# Nanobody design against a VOC family protein

The target was a VOC family protein from Pseudomonadota.

Target sequence: MRSQDGQAPRWMYYIGVEDIDAAMEKIKAGGGQVLNGPHQIPGGEYSLHARDPQGAAFGLVGPRIAQR

Starting nanobody, numbered sequentially along the chain: QVQLQESGGGLVQAGGSLRLSCTASGRTSSIYAMGWFRQAPGKDREFVAAIKWRTGSTDNAGSVKGRFTISRDNAKNTVYLQMNSLKPEDTAVYYCAAQVRLPGPPRIYGIYWGQGTQVTVSS

Here is the predicted structure of the unmutated complex.
């Protein structure tokens, strides 16, 4: 959770998914918002930050299964 | 939680070398991977290099391949980035990052970032 008066979270947990691109589309379809990413991370997968429809921030991490 | 401390940045002439270090402290036993990212003013942060902790396997961005080498010392929880043949375009803040497995169900991760160290390459 981000502190409002200019304090950003220093850490955030990330939930692993099987396909980061598919998860991003599900977030959008479900009324959430992708805030940034996908960006590469040290493990060779990708992370993104998002907000659910109630405004809560969360993170995902997963590979790109991009064949298109 | 994991804390990351970078060191080794500075000003260097084009063609020169620098070695960055990043030491992890805190709950370091579950580190899965560590790496380096960089961000120049007005640009998005970009991947530079990473190393998986258990296997030692490495990956480098194409733009630094052949010039930068990532390595690790598991006993010291430290990752290094040897940067050779530096170019002005390598000028950026360099961030260390760690991907850590968190307690609980599988596939829950923390991603931790250092404060960054400035590398400036003059022509």
């Amino acid at each position: 959770m981000r502190s409002q008066d200019g304090q950003a979270p220093r850490w955030m947990y990330y939930i692993g998914v099987e396909d980061i691109d598919a998860a991003m589309e599900k977030i959008k379809a479900g009324g959430g918002q992708v805030l940034n990413g996908p960006h590469q991370i040290p493990g060779g997968e990708y992370s993104l930050h998002a907000r659910d429809p109630q405004g809560a921030a969360f993170g995902l991490v997963g590979p790109r299964i991009a064949q298109r | 939680q994991v804390q990351l401390q970078e060191s080794g940045g500075g000003l260097v002439q084009a063609g020169g070398s620098l070695r960055l270090s990043c030491t992890a402290s805190g709950r370091t036993s579950s580190i899965y991977a560590m790496g380096w990212f960089r961000q120049a003013p007005g640009k998005d942060r970009e991947f530079v290099a990473a190393i998986k902790w258990r296997t030692g396997s490495t990956d480098n961005a194409g733009s630094v391949k052949g010039r930068f080498t990532i390595s690790r010392d598991n006993a010291k929880n430290t990752v290094y980035l040897q940067m050779n043949s530096l170019k002005p375009e390598d000028t950026a803040v360099y961030y260390c990052a760690a991907q850590v497995r968190l307690p609980g169900p599988p596939r829950i991760y923390g991603i931790y970032w250092g404060q960054g160290t400035q590398v400036t390459v003059s022509s």

All structures and binding effects here were predicted from computer models, and none was measured.

## Trial 1: Y109L

Y109L lowered computed binding. In the starting design, CDR3 residue Tyr109 made a backbone hydrogen bond with target Tyr14 and lay against target Val61. The leucine variant could not be placed reliably. Leucine can make the same backbone bond, so the loss probably came from giving up tyrosine's long, flat side chain.

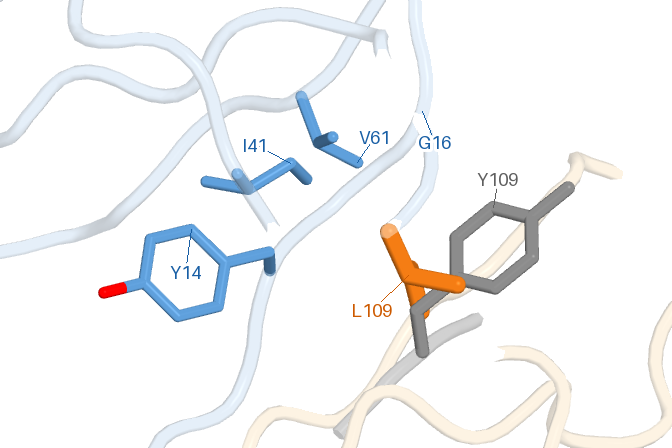
Y109L near target Tyr14, Gly16, Ile41 and Val61, with the old side chain gray, the new one orange and the target's residues blue. Dashes in these pictures mark polar contacts in a single prediction; the description keeps to bonds found in a majority of the models.

## Trial 2: Y32R+Y112R

With Y32R+Y112R, the modelled interaction got weaker. The parent's Tyr32, in CDR1, had rested on target Gly43, and its Tyr112, in CDR3, on target Trp11. The variant's position was uncertain. Both target surfaces plausibly suit a flat ring better than a flexible, charged arginine, though either edit could have been responsible.

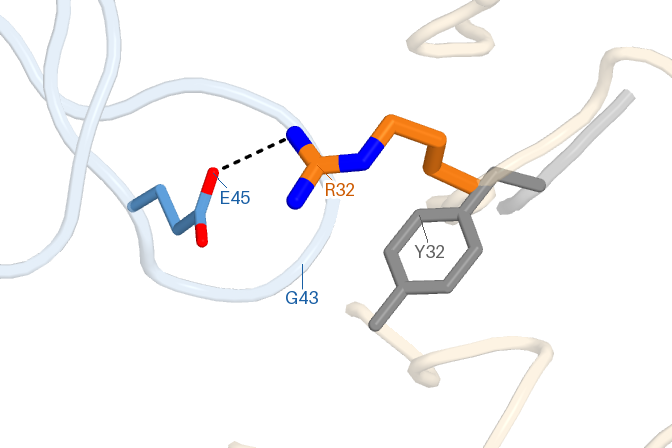
Y32R beside target Gly43 and Glu45.

## Trial 3: A97N+R107Q

Computed binding went down after A97N+R107Q, both in CDR3. Ala97 had touched target Pro42, while Arg107 lay against target Gly16 and shared a backbone hydrogen bond with it. No dependable arrangement emerged for the variant. A polar asparagine may have been awkward beside the proline ring, or arginine's length and charge may have been missed.

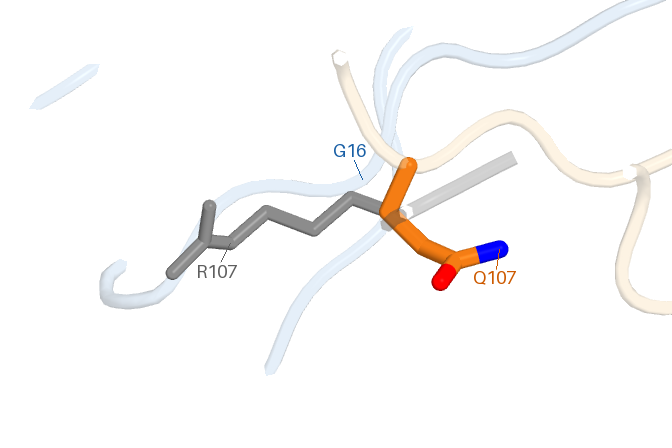
R107Q next to target Gly16.

## Trial 4: R107N+Y109F

R107N+Y109F weakened the modelled interaction. These CDR3 positions had paired through their backbones with target Gly16 and Tyr14, and the variant's fit was unresolved. Phenylalanine kept the ring that had met target Val61 but lacked the hydroxyl, and asparagine was shorter than arginine and neutral. Their effects could not be separated.

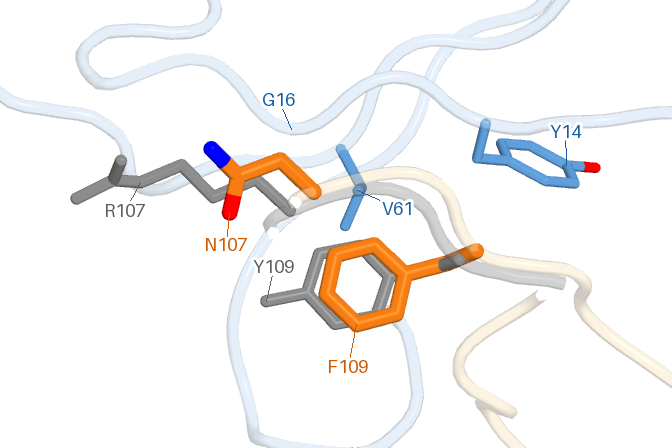
R107N+Y109F with target Tyr14, Gly16 and Val61.

## Trial 5: A33R+I111N

A33R+I111N brought computed binding down. Ala33 in CDR1 had sat against target Pro42, and Ile111 in CDR3 against target Tyr14 and Ile41. The variant found no convincing placement. Both edits put polar groups at greasy contacts, where shedding water is costly, and arginine may also have been too large.

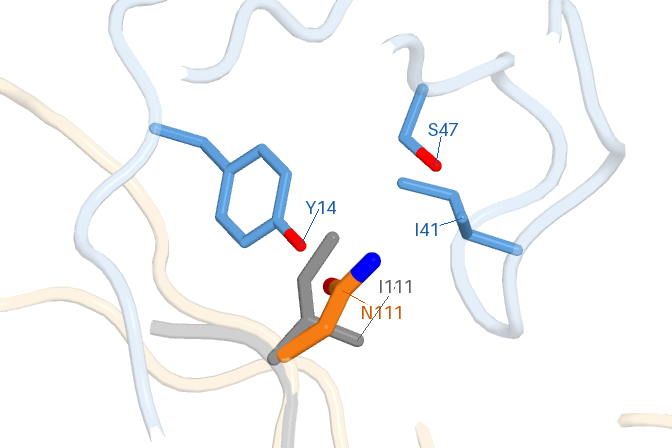
I111N, laid onto the parent's pose, near target Tyr14, Ile41 and Ser47.

## Trial 6: M34I

Computed binding stayed about level with M34I, and the edit was not kept. Met34 in CDR1 only grazed target Pro42, as did the isoleucine. Exchanging hydrophobic residues at such a marginal contact apparently changed little.

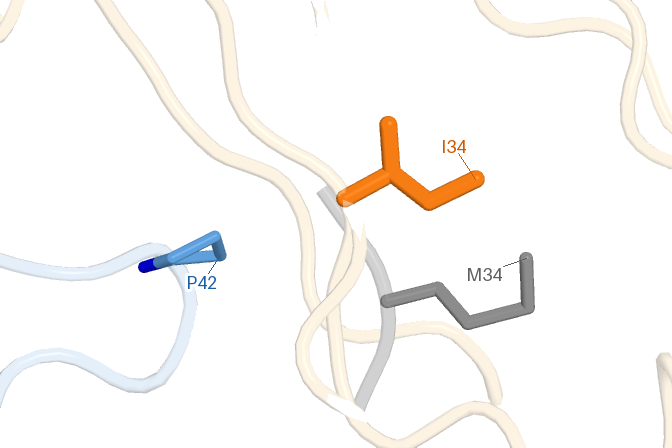
M34I near target Pro42.

## Trial 7: A33V+Y109D

The modelled interaction was weaker for A33V+Y109D. The parent's contacts, Ala33 with target Pro42 and Tyr109 with target Tyr14 and Val61, could not be traced in the poorly defined complex. Aspartate offered a charge where a ring had covered valine, a likely mismatch. The extra bulk at binder position 33 may also have contributed.

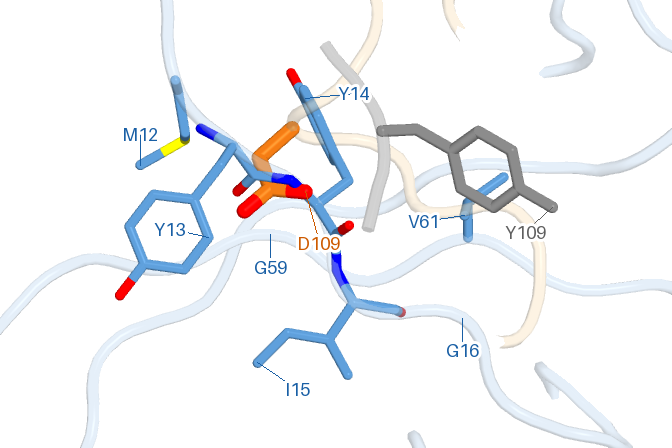
Y109D, laid onto the parent's pose, with target Met12 to Gly16, Gly59 and Val61.

## Trial 8: G35V

G35V reduced computed binding. Gly35 in CDR1 had only brushed target Pro42, yet with valine there the nanobody had no trustworthy position. Glycine may have mattered for the room it left, which a branched side chain would take up.

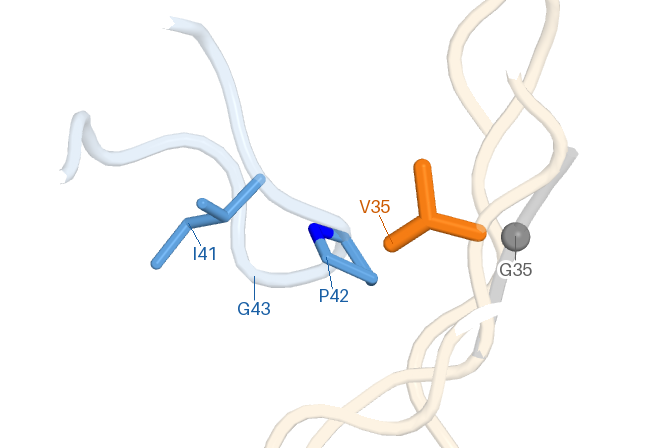
G35V, laid onto the parent's pose, beside target Ile41, Pro42 and Gly43.

## Trial 9: G35I

With G35I, computed binding fell. Isoleucine replaced the same glancing contact between Gly35 and target Pro42, and the complex was again uncertain. Both substitutions suggested that branched bulk crowded the proline or disturbed the nanobody's own structure.

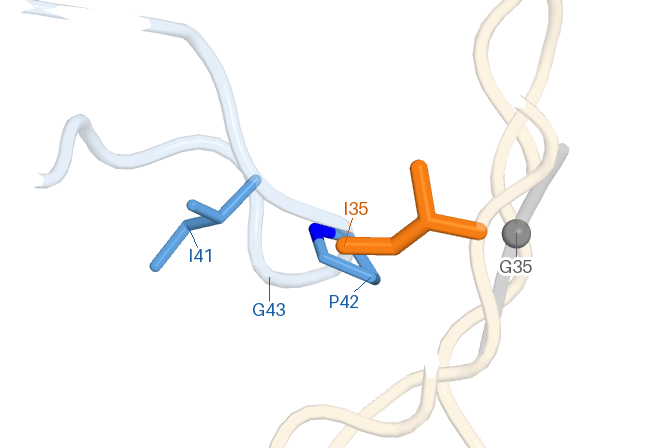
G35I, laid onto the parent's pose, beside target Ile41, Pro42 and Gly43.

## Trial 10: Q99E+G110E

Q99E+G110E made the modelled interaction much stronger, and this variant became the parent. In CDR3, Glu99 kept glutamine's contact with target Ile41 and its hydrogen bond to the target Gly43 backbone, and also reached target Pro42. Gly110 had skimmed target Met12, while Glu110 lightly touched target Trp11, Met12 and Tyr13.

Elsewhere in the loop, Arg101 formed a salt bridge with target Glu45, Pro106 met target Ile15, and Tyr109 met target Gly16. CDR3 seemed to have settled into a better fit, perhaps because a carboxylate accepts hydrogen bonds well or because replacing glycine restricted the backbone. Neither edit was tested alone.

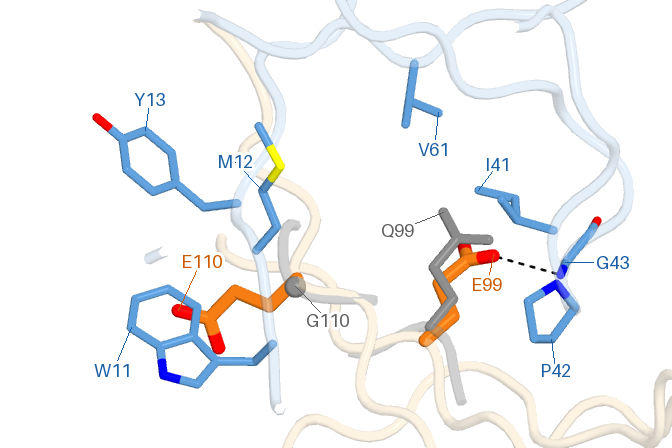
Q99E+G110E with target Trp11 to Tyr13, Ile41 to Gly43, and Val61.

## Trial 11: I111M+Y112R

Computed binding dropped sharply with I111M+Y112R. In the new parent, Ile111 made a backbone hydrogen bond with target Met12 and nestled against target Tyr14 and Ile41, while Tyr112 covered target Trp11. The variant could not be positioned with confidence. Methionine was still hydrophobic but more flexible, and arginine removed an aromatic pairing, so either could have loosened this end of CDR3.

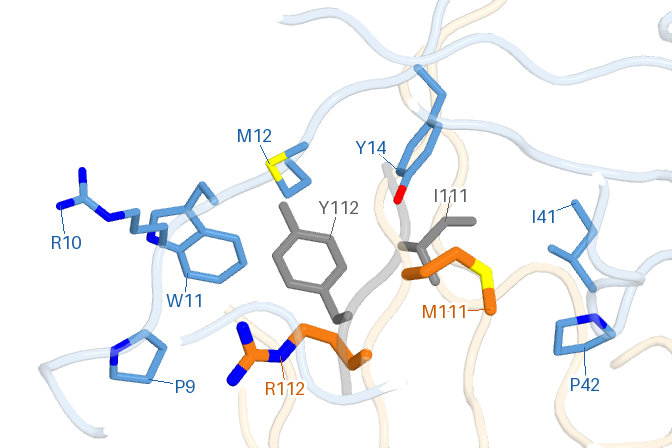
I111M+Y112R with target Pro9 to Met12, Tyr14, Ile41 and Pro42.

## Trial 12: E99I+Y112W

E99I+Y112W left the modelled interaction far weaker. Glu99 had lain along target Ile41 and Pro42 and hydrogen-bonded to the target Gly43 backbone, something an isoleucine side chain cannot do. Tryptophan kept position 112 aromatic but may have been too large beside target Trp11. With no reliable complex, both explanations remained open.

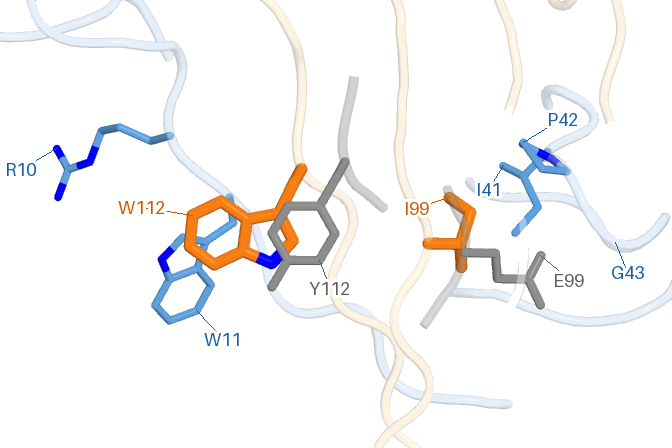
E99I+Y112W with target Arg10, Trp11 and Ile41 to Gly43.

## Trial 13: E99P+Y112R

After E99P+Y112R, computed binding went down steeply. The variant's placement was doubtful. Proline lacked the polar group with which Glu99 had reached target Gly43, and it could have distorted CDR3. Arginine again removed the ring facing target Trp11. Every design carrying Y112R had fared worse, but always alongside another edit.

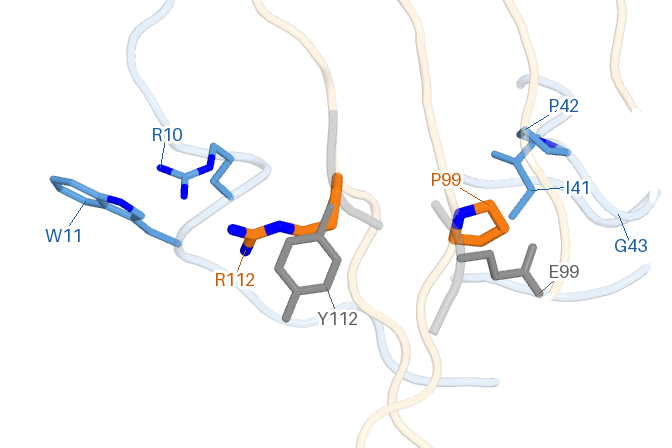
E99P+Y112R with target Arg10, Trp11 and Ile41 to Gly43.

## Trial 14: P106D+I108T

The modelled interaction weakened with P106D+I108T. Both CDR3 residues had leaned on target Ile15, and Ile108 also on target Tyr13. Asp106 made no lasting contact, and Thr108 kept only Tyr13. The salt bridge to target Glu45 passed from the binder's Arg101 to Arg107. Uncovering the hydrophobic Ile15 was a likely cost of these more polar residues.

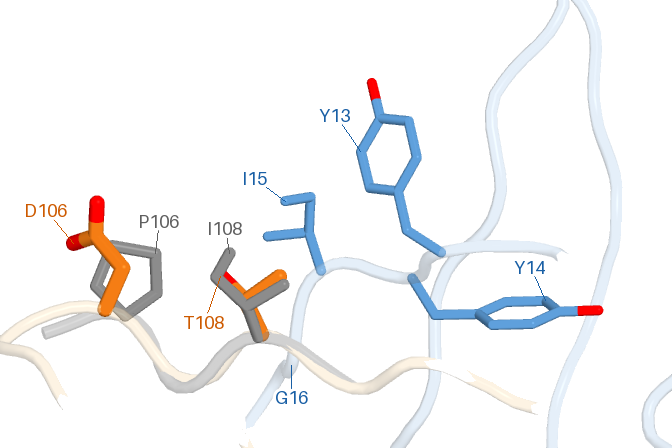
P106D+I108T along target Tyr13 to Gly16.

## Trial 15: E110V

E110V raised computed binding and was carried into the parent. Glu110 had only skirted target Trp11, Met12 and Tyr13, whereas Val110 sat against Trp11. A compact nonpolar side chain probably suited the indole ring better than a carboxylate did.

Other contacts shifted too. Asp59 in CDR2 gained a hydrogen bond to target Gln40, and Arg107 gained contact with target Gly16 and a salt bridge to target Glu45. The binder's Ala97, Pro106 and Tyr109 drew away from target Pro42, Ile15 and Gly16, respectively.

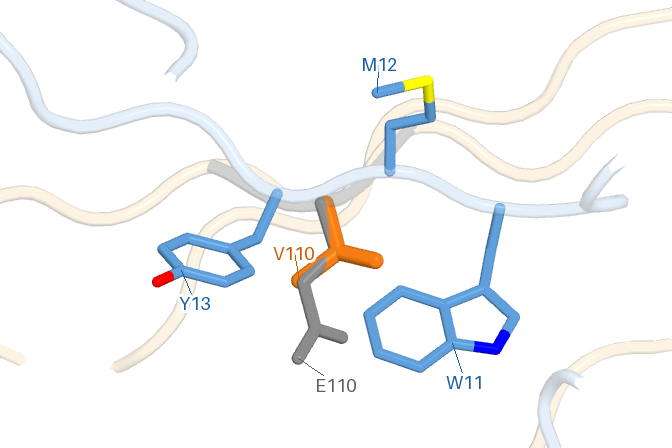
E110V beside target Trp11, Met12 and Tyr13.

## Trial 16: M34Y+I111L

Computed binding went up with M34Y+I111L, and both edits joined the parent. Tyr34 in CDR1 hardly reached target Pro42, just like the methionine. Leu111 in CDR3 preserved isoleucine's backbone hydrogen bond with target Met12 and its contacts with target Tyr14 and Ile41. These unchanged contacts did not explain the gain, and neither edit could be credited alone.

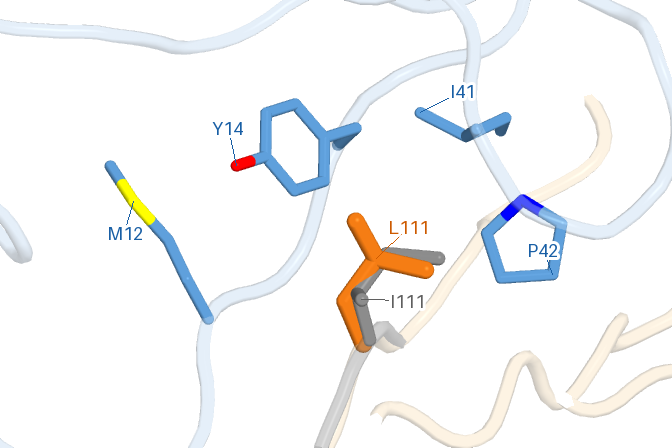
I111L with target Met12, Tyr14, Ile41 and Pro42.

## Trial 17: Y32L+D59E

Y32L+D59E greatly weakened the modelled interaction. Leu32 in CDR1 lost the hold that tyrosine had on target Gly43, while Glu59 in CDR2 kept aspartate's hydrogen bond to target Gln40. The binder's Tyr109 lost both its contact and its hydrogen bond with target Glu45, and Val110 moved from target Trp11 to Tyr13. Losing the ring over Gly43 may have let the interface slip, although the longer Glu59 could also have shifted it.

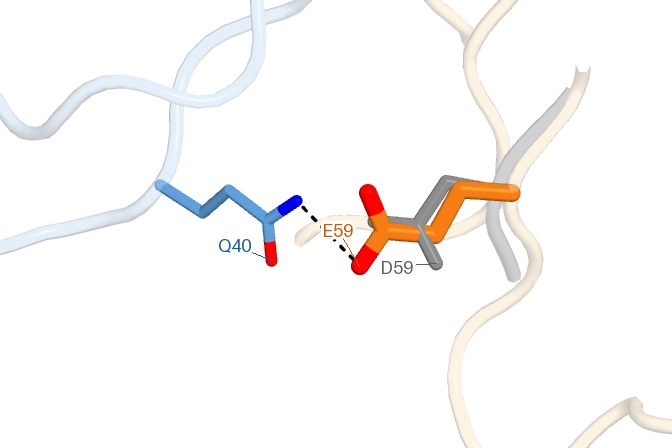
D59E next to target Gln40.

## The final design

The best design came from trial 16 and differed from the start by M34Y+Q99E+G110V+I111L. Its computed binding was far stronger than the starting design's, and its interface was modelled with confidence.

Final sequence: QVQLQESGGGLVQAGGSLRLSCTASGRTSSIYAYGWFRQAPGKDREFVAAIKWRTGSTDNAGSVKGRFTISRDNAKNTVYLQMNSLKPEDTAVYYCAAEVRLPGPPRIYVLYWGQGTQVTVSS

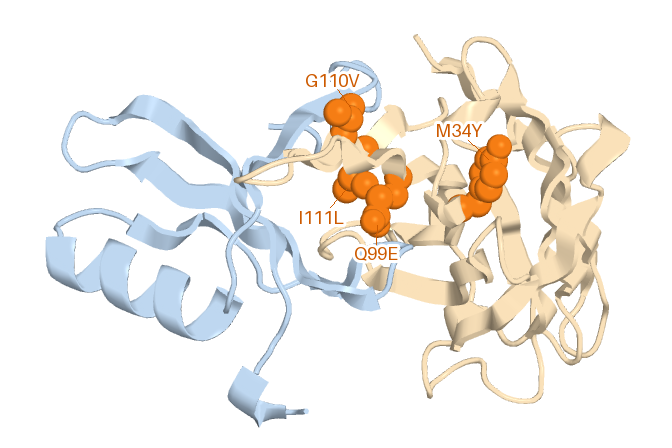
The final complex, with the target pale blue, the binder pale orange and the side chains that differ from the start as orange spheres.

## What the target wants from a binder

The predictions favored a binder running alongside the target's Arg10 to Gly16 stretch, with Arg107, Tyr109, Leu111 and framework Trp113 bonding backbone to backbone with target Gly16, Tyr14, Met12 and Arg10. The preferred side chains here were mostly hydrophobic or aromatic: Ile108 on target Tyr13 and Ile15, Val110 and Tyr112 on target Trp11, and Leu111 on target Tyr14 and Ile41. Tyr109 covered target Ile41 and Val61 and hydrogen-bonded to target Glu45.

Around target Gln40 to Gly43, the models favored small binder residues near Pro42 (Ala33, Gly35 and Ala50), framed by the rings of Tyr32, Phe37 and Phe47. Polar groups suited places with a specific partner: Glu99 with the target Gly43 backbone, Asp59 with target Gln40, and Arg101 with target Glu45.

The predictions argued most directly against branched bulk at binder position 35, leucine at 109, and glutamate in place of valine at 110. Paired edits gave less certain warnings against enlarging Ala33 or Ala97, shortening Arg107, making 106, 108 or 111 polar, removing the hydrogen-bonding group at 99, and replacing Tyr32 or Tyr112.